The starting design is a 94-residue helical minibinder that lays its first helix across a strand and a helix of the bacterial endoribonuclease YoeB. The loop that follows sits against another target helix, and the binder's later helices reach toward several lysines.

Target sequence: MWKIDFSQRVLKDAKKIKSANLDSNLKDLLDILKVNPYQPPYEKLSGNLKKYYSRRINIQHRLVYSIDEENQVIKVVSIWSHINKS

Starting design: NLSSPERYAIVFIFLFPSKEAIRIFKAAVERSVGKRLELASELASLLKELVKEGVKDVKLALELVREPAEKYGFESLVKEVEKDVEEYERRAKQ

Modelled complex:
């Protein structure tokens, strides 16, 4: 089973998840990641972000993370990334 | 500064107050030799910030941490948060 690491950004954004009632959605994603971080569906990001993966929390926000295979740690860097960023 | 498992435990207990969350929090406290008060202080600070936005979830988190607070000696931080909750609810009656 994989360990989850939250960045400082996630700590600061935790209240936004509660205010938006996304806690159940986020819990479901974290449960998937703990078992198998490669279980579809997900997106692998590109360019300068090529080490990162994302999964939809809702229609507007994504969970962004990287995978540390050696330590079996999933490093969650954001829980408040907007899908419509361009 | 908090370690990675300590940040996870604090965020998790706030977001998902449950028996699972308390097991994770207790494990973090037991591993945080020499830093247990710092961990408890960060949790208390987070809960105080969130009283207005989720008093029900704050109250549940306080219930869940009561036993480890007694065991590891941070009851005063729990009482600080309880005081903020009581003041918030008193003002909401007005």
């Amino acid at each position: 089973m994989w360990k989850i690491d939250f960045s400082q950004r996630v700590l600061k954004d935790a209240k936004k998840i509660k205010s938006a009632n996304l806690d159940s959605n986020l819990k479901d994603l974290l449960d998937i990641l703990k078992v198998n971080p490669y279980q579809p569906p997900y997106e692998k990001l590109s360019g300068n972000l090529k080490k990162y993966y994302s999964r939809r929390i809702n229609i507007q926000h994504r969970l962004v993370y990287s995978i540390d295979e050696e330590n079996q740690v999933i490093k969650v860097v954001s829980i408040w990334s907007h899908i419509n960023k361009s | 500064n908090l370690s990675s498992p300590e940040r996870y435990a604090i965020v998790f207990i706030f977001l998902f107050p449950s028996k699972e969350a308390i097991r994770i929090f207790k494990a973090a406290v037991e591993r945080s030799v020499g830093k247990r008060l710092e961990l408890a202080s960060e949790l208390a600070s987070l809960l105080k910030e969130l009283v207005k936005e989720g008093v029900k979830d704050v109250k549940l988190a306080l219930e869940l941490v009561r036993e480890p607070a007694e065991k590891y000696g941070f009851e005063s931080l729990v009482k600080e948060v309880e005081k903020d909750v009581e003041e918030y609810e008193r003002r909401a009656k007005q």

Every verdict on binding here comes from a computed assessment of a modelled structure, with nothing measured. Each variant is compared with the parent sequence, the best design so far, and mutations are always in the binder.

What does methionine do in place of Ser4, a first-helix residue that hydrogen-bonds to the target's Asp5?

Prediction: The variant is far less likely to bind, by the model, which cannot place it reliably. Losing the serine's hydrogen bond may be more than this interface can absorb.

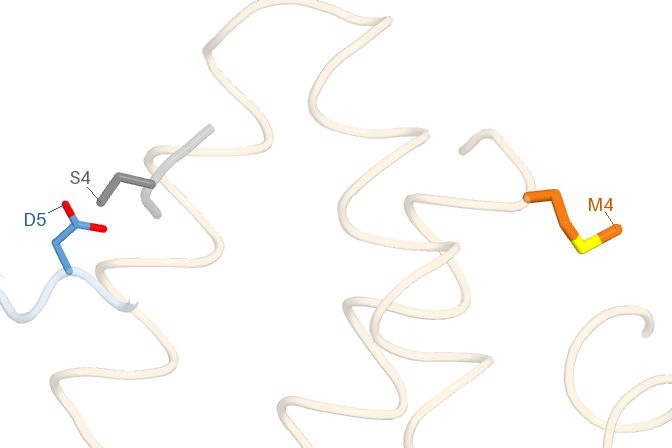
Methionine (orange) in place of Ser4 (gray), overlaid on the parent's pose beside target Asp5 (blue). Only one of the repeated predictions is pictured each time, with dashes for its possible hydrogen bonds; a bond that most other predictions lack is treated as absent in the text.

What about leucine in place of Arg7, with isoleucine in place of Pro17? The first-helix arginine forms a salt bridge with target Asp5 and hydrogen-bonds to the backbone of target Phe6, while the loop proline grazes target Lys18.

Prediction: The pair is predicted to destabilize the complex severely. No dependable arrangement emerges. Leucine cannot make arginine's polar contacts, though either mutation could be responsible.

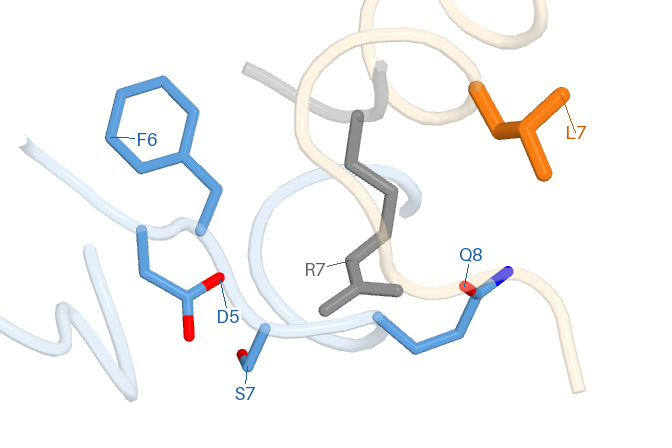
Leucine in place of Arg7, overlaid on the parent's pose near target Asp5 and Phe6.

How does the design fare with methionine in place of Leu15 and aspartate in place of Glu20? Leu15, ending the first helix, touches target Ala14 and Ile17, and its backbone hydrogen-bonds to target Lys18. Glu20, in the second helix, pairs with target Lys27.

Prediction: It scores far below the parent sequence. Its position on YoeB is uncertain, so altered packing and a shortened acid both remain possible causes.

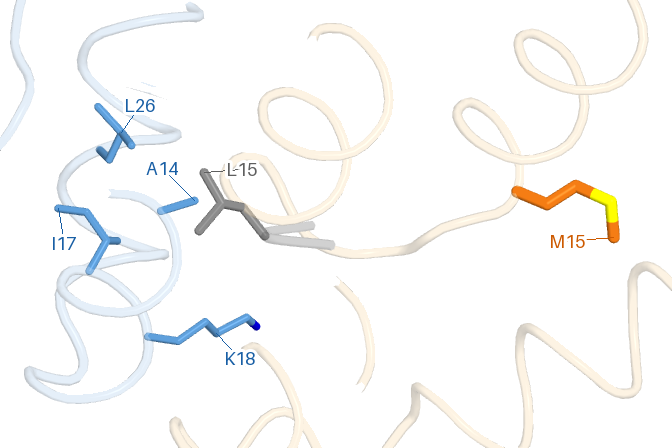
Methionine in place of Leu15, overlaid on the parent's pose near target Ala14, Ile17 and Lys18.

What if lysine stands in place of Ser4, the hydrogen-bond partner of target Asp5?

Prediction: This is expected to be a much weaker binder, with no well-defined binding mode. An opposite charge near the aspartate apparently cannot substitute for serine in this parent.

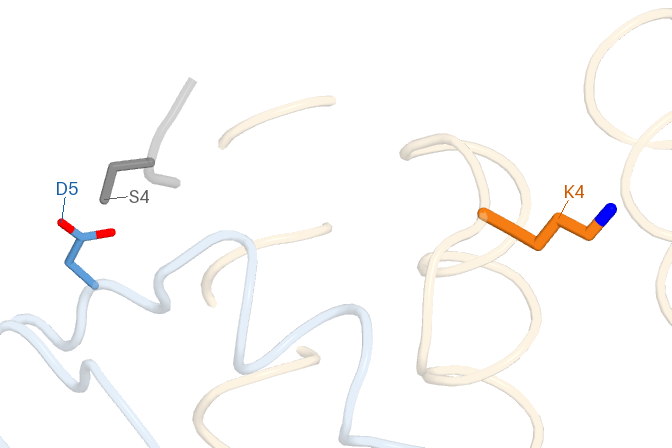
Lysine in place of Ser4, overlaid on the parent's pose beside target Asp5.

And lysine in place of Arg7, which holds target Asp5 and the backbone of target Phe6?

Prediction: The mutation is predicted to be very harmful, and the model finds no convincing fit. The charge is preserved, so arginine's reach and its broad hydrogen-bonding tip probably matter.

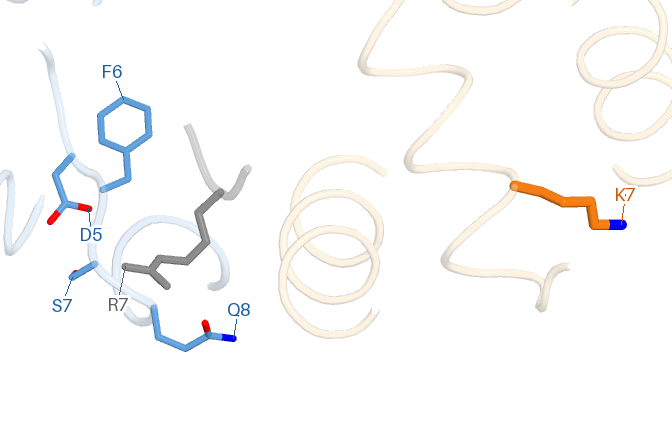
Lysine in place of Arg7, overlaid on the parent's pose near target Asp5 and Phe6.

What happens with tryptophan in place of Phe16, the loop residue resting against target Asp23, Leu26, Lys27 and Leu30?

Prediction: It is predicted to stabilize the complex greatly, and the variant becomes the parent sequence. Tryptophan keeps those neighbors and adds a hydrogen bond to the backbone of target Asp23. Its larger ring, with an NH that phenylalanine lacks, likely anchors the loop better. Elsewhere, binder Arg7 gains contact with target Ser7 and Gln8 but loses its salt bridge.

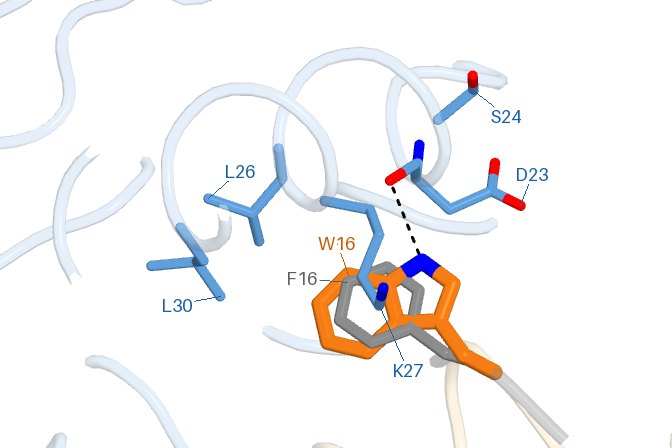
Tryptophan in place of Phe16, with target Asp23, Leu26, Lys27 and Leu30.

What comes of glycine in place of Ile22 and phenylalanine in place of Glu49? Ile22, in the second helix, has no lasting target contact, and Glu49, in the third, only brushes target Lys15.

Prediction: The variant scores above the parent sequence, and both mutations are carried forward. Phe49 lies against target Lys15, plausibly along the hydrocarbon part of its side chain, while Gly22 makes no steady contact. Neither can be credited alone.

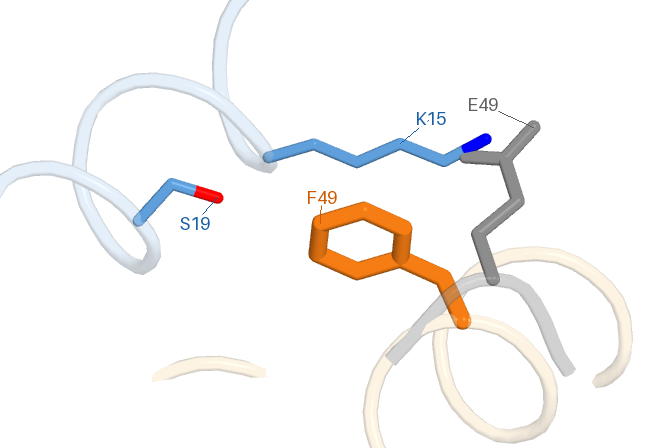
Phenylalanine in place of Glu49, with target Lys15 and Ser19.

How about tyrosine in place of Glu20, whose salt bridge now goes to target Lys34?

Prediction: By the model, binding becomes far less likely, and no trustworthy placement is found. A bulky neutral ring cannot form that salt bridge, which may explain the drop.

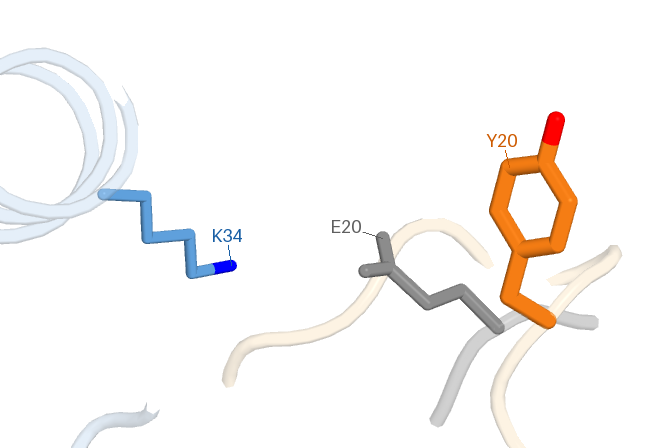
Tyrosine in place of Glu20, overlaid on the parent's pose beside target Lys34.

What follows from serine in place of Pro5 and glutamate in place of Phe49? The first-helix proline skims target Asp5, and the phenylalanine leans on target Lys15.

Prediction: Together they are predicted to be harmless, with no real gain, so the parent sequence stays. Ser5 still skims the aspartate, Glu49 lies against the lysine, and binder Glu53 gains a hydrogen bond to target Ser19. Position 49 seems not to require a ring.

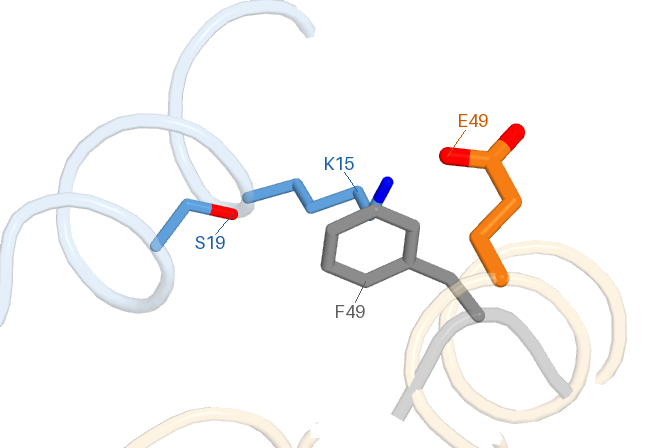
Glutamate in place of Phe49, with target Lys15 and Ser19.

What does valine do in place of Phe14, a first-helix residue covering target Ala14, Lys15 and Lys18?

Prediction: The variant is expected to be a stronger binder and takes over as the parent sequence. Val14 hardly reaches target Lys18, but neighboring binder Leu15 gains contact with target Ala14 and Asp23, and its backbone hydrogen bond to Lys18 returns. Removing the bulky ring may let the end of the helix settle closer.

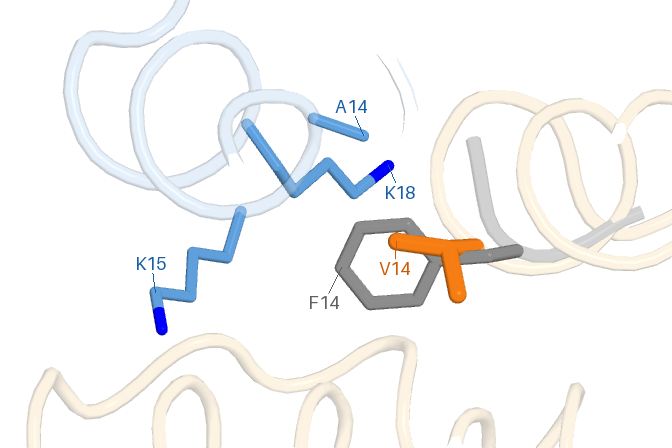
Valine in place of Phe14, with target Ala14, Lys15 and Lys18.

What about isoleucine in place of Tyr8, plus asparagine in place of Glu53? The first-helix tyrosine sits on target Ile4 and Phe6, and the third-helix glutamate touches target Ser19.

Prediction: The combination scores far below the parent sequence. Asn53 still meets the serine, but Ile8 retains only target Phe6. Binder Val11 also loses target Leu11 and Ala14, and binder Phe12 loses target Lys27. This suggests a first helix loosened by losing the tyrosine, although the mutations are not tested separately.

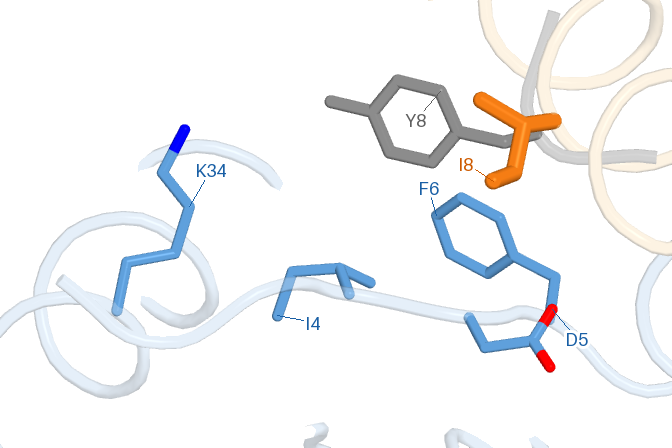
Isoleucine in place of Tyr8, with target Ile4, Asp5, Phe6 and Lys34.

What if glutamine goes in place of Phe12, which rests on target Lys27 from the first helix?

Prediction: The model finds it about as likely to bind, and the parent sequence is kept. Gln12 only grazes target Phe6, and contact with target Ala14 passes from binder Val11 to Val14. The ring's contact with the lysine appears dispensable.

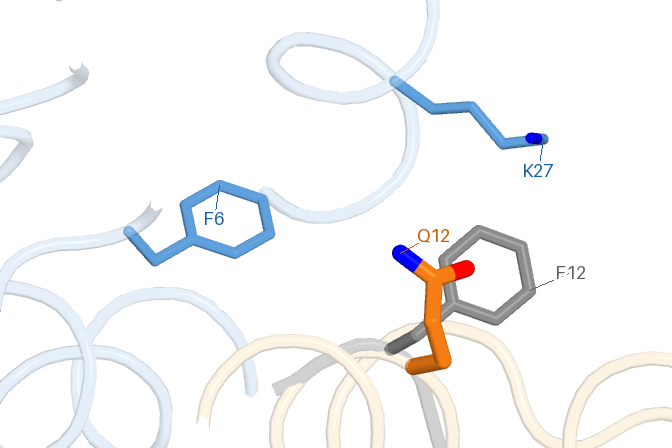
Glutamine in place of Phe12, with target Phe6 and Lys27.

How does glutamate fare in place of Leu60, a fourth-helix residue with no consistent target contact?

Prediction: It scores about level with the parent sequence and is not adopted. Glutamate also stays clear of YoeB, presumably why little changes.

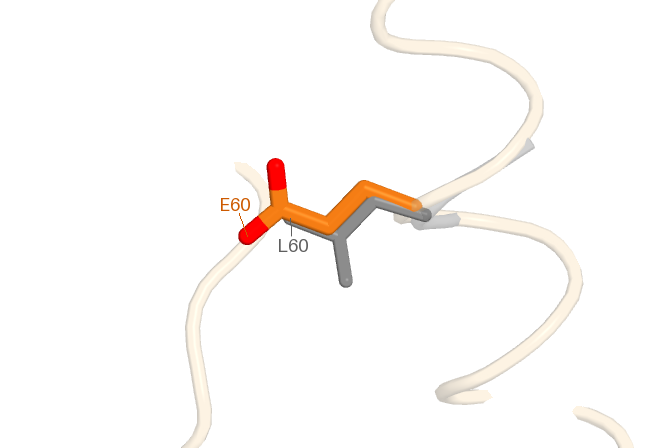
Glutamate in place of Leu60, with no target residue near enough to show.

And aspartate in place of Phe49, which lies against target Lys15?

Prediction: A weaker binder is expected. Asp49 scarcely meets the lysine, and despite some new contacts elsewhere, binder Leu15 loses target Ile17 and its hydrogen bond to target Lys18. Since glutamate is tolerated here in an earlier paired variant, short reach seems a likelier cause than negative charge.

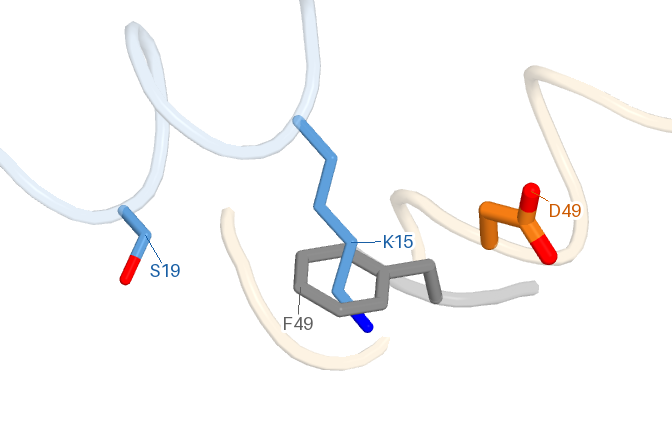
Aspartate in place of Phe49, with target Lys15 and Ser19.

What happens with lysine in place of Ser4 and glutamate in place of Asp57? The serine hydrogen-bonds to target Asp5, and the fourth-helix aspartate forms a salt bridge with target Lys18.

Prediction: The pair is predicted to be harmless, though no better, and is not carried forward. Lys4 touches target Asp5, while Glu57 keeps the salt bridge but approaches the like charge of target Asp23. Lysine at position 4 fares badly in the starting design, so perhaps the mutations acquired since, or Glu57 itself, compensate.

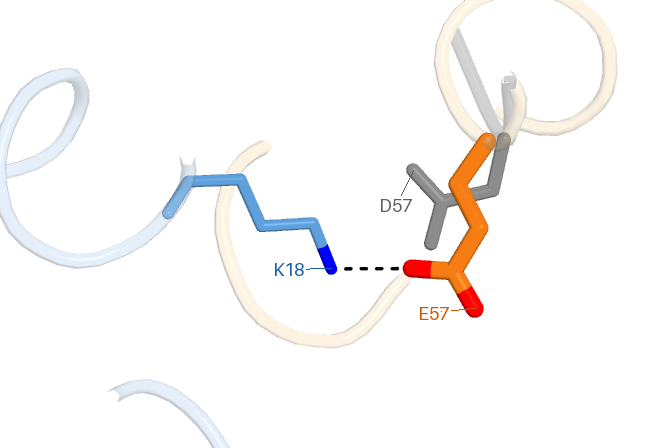
Glutamate in place of Asp57, with target Lys18.

What comes of methionine in place of Leu46, a third-helix residue pressed against target Lys15?

Prediction: It is expected to bind about equally well, leaving the parent sequence unchanged. Met46 lightly touches target Leu11, Ala14 and Lys15. Binder Leu50 picks up target Ser19 while binder Glu42 loses its salt bridge to target Lys12, changes that may offset each other.

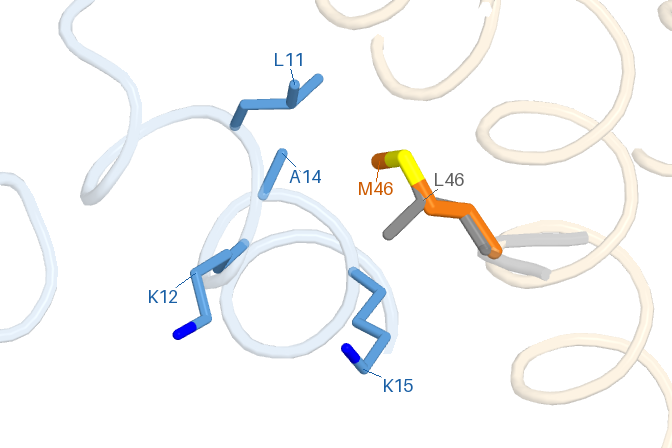
Methionine in place of Leu46, with target Leu11, Lys12, Ala14 and Lys15.

The best design overall carries Val14, Trp16, Gly22 and Phe49. It scores far above the starting design, and its interface is predicted with confidence.

Final sequence: NLSSPERYAIVFIVLWPSKEAGRIFKAAVERSVGKRLELASELASLLKFLVKEGVKDVKLALELVREPAEKYGFESLVKEVEKDVEEYERRAKQ

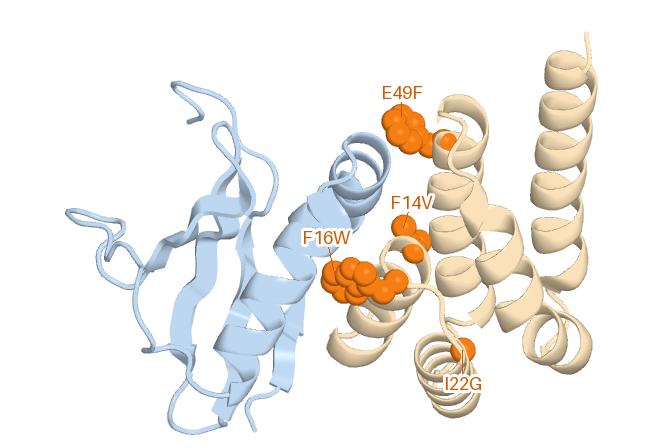
The final complex, with YoeB pale blue, the binder pale orange and the side chains that differ from the start as orange spheres.

Against YoeB, the predictions favor a helix secured at both ends. At the target's strand, they favor Arg7 to engage target Asp5 and the Phe6 backbone, and probably an aromatic Tyr8 over target Ile4 and Phe6. Serine is the safest choice at position 4. Midway, hydrophobic Val11 meets target Phe6, Leu11 and Ala14. At the far end, a small Val14 appears to let Leu15 settle in, and Trp16 covers target Leu26, Lys27 and Leu30 while hydrogen-bonding to the Asp23 backbone.

Around this core, the models favor glutamate at 20 near the target's lysines, an acid at 57 for target Lys18, and a side chain at 49 long enough to lie along target Lys15. Binder positions 12, 46 and 60 tolerate the replacements tried. The predictions argue against lysine at 7, a bulky ring at 14, tyrosine at 20 and aspartate at 49.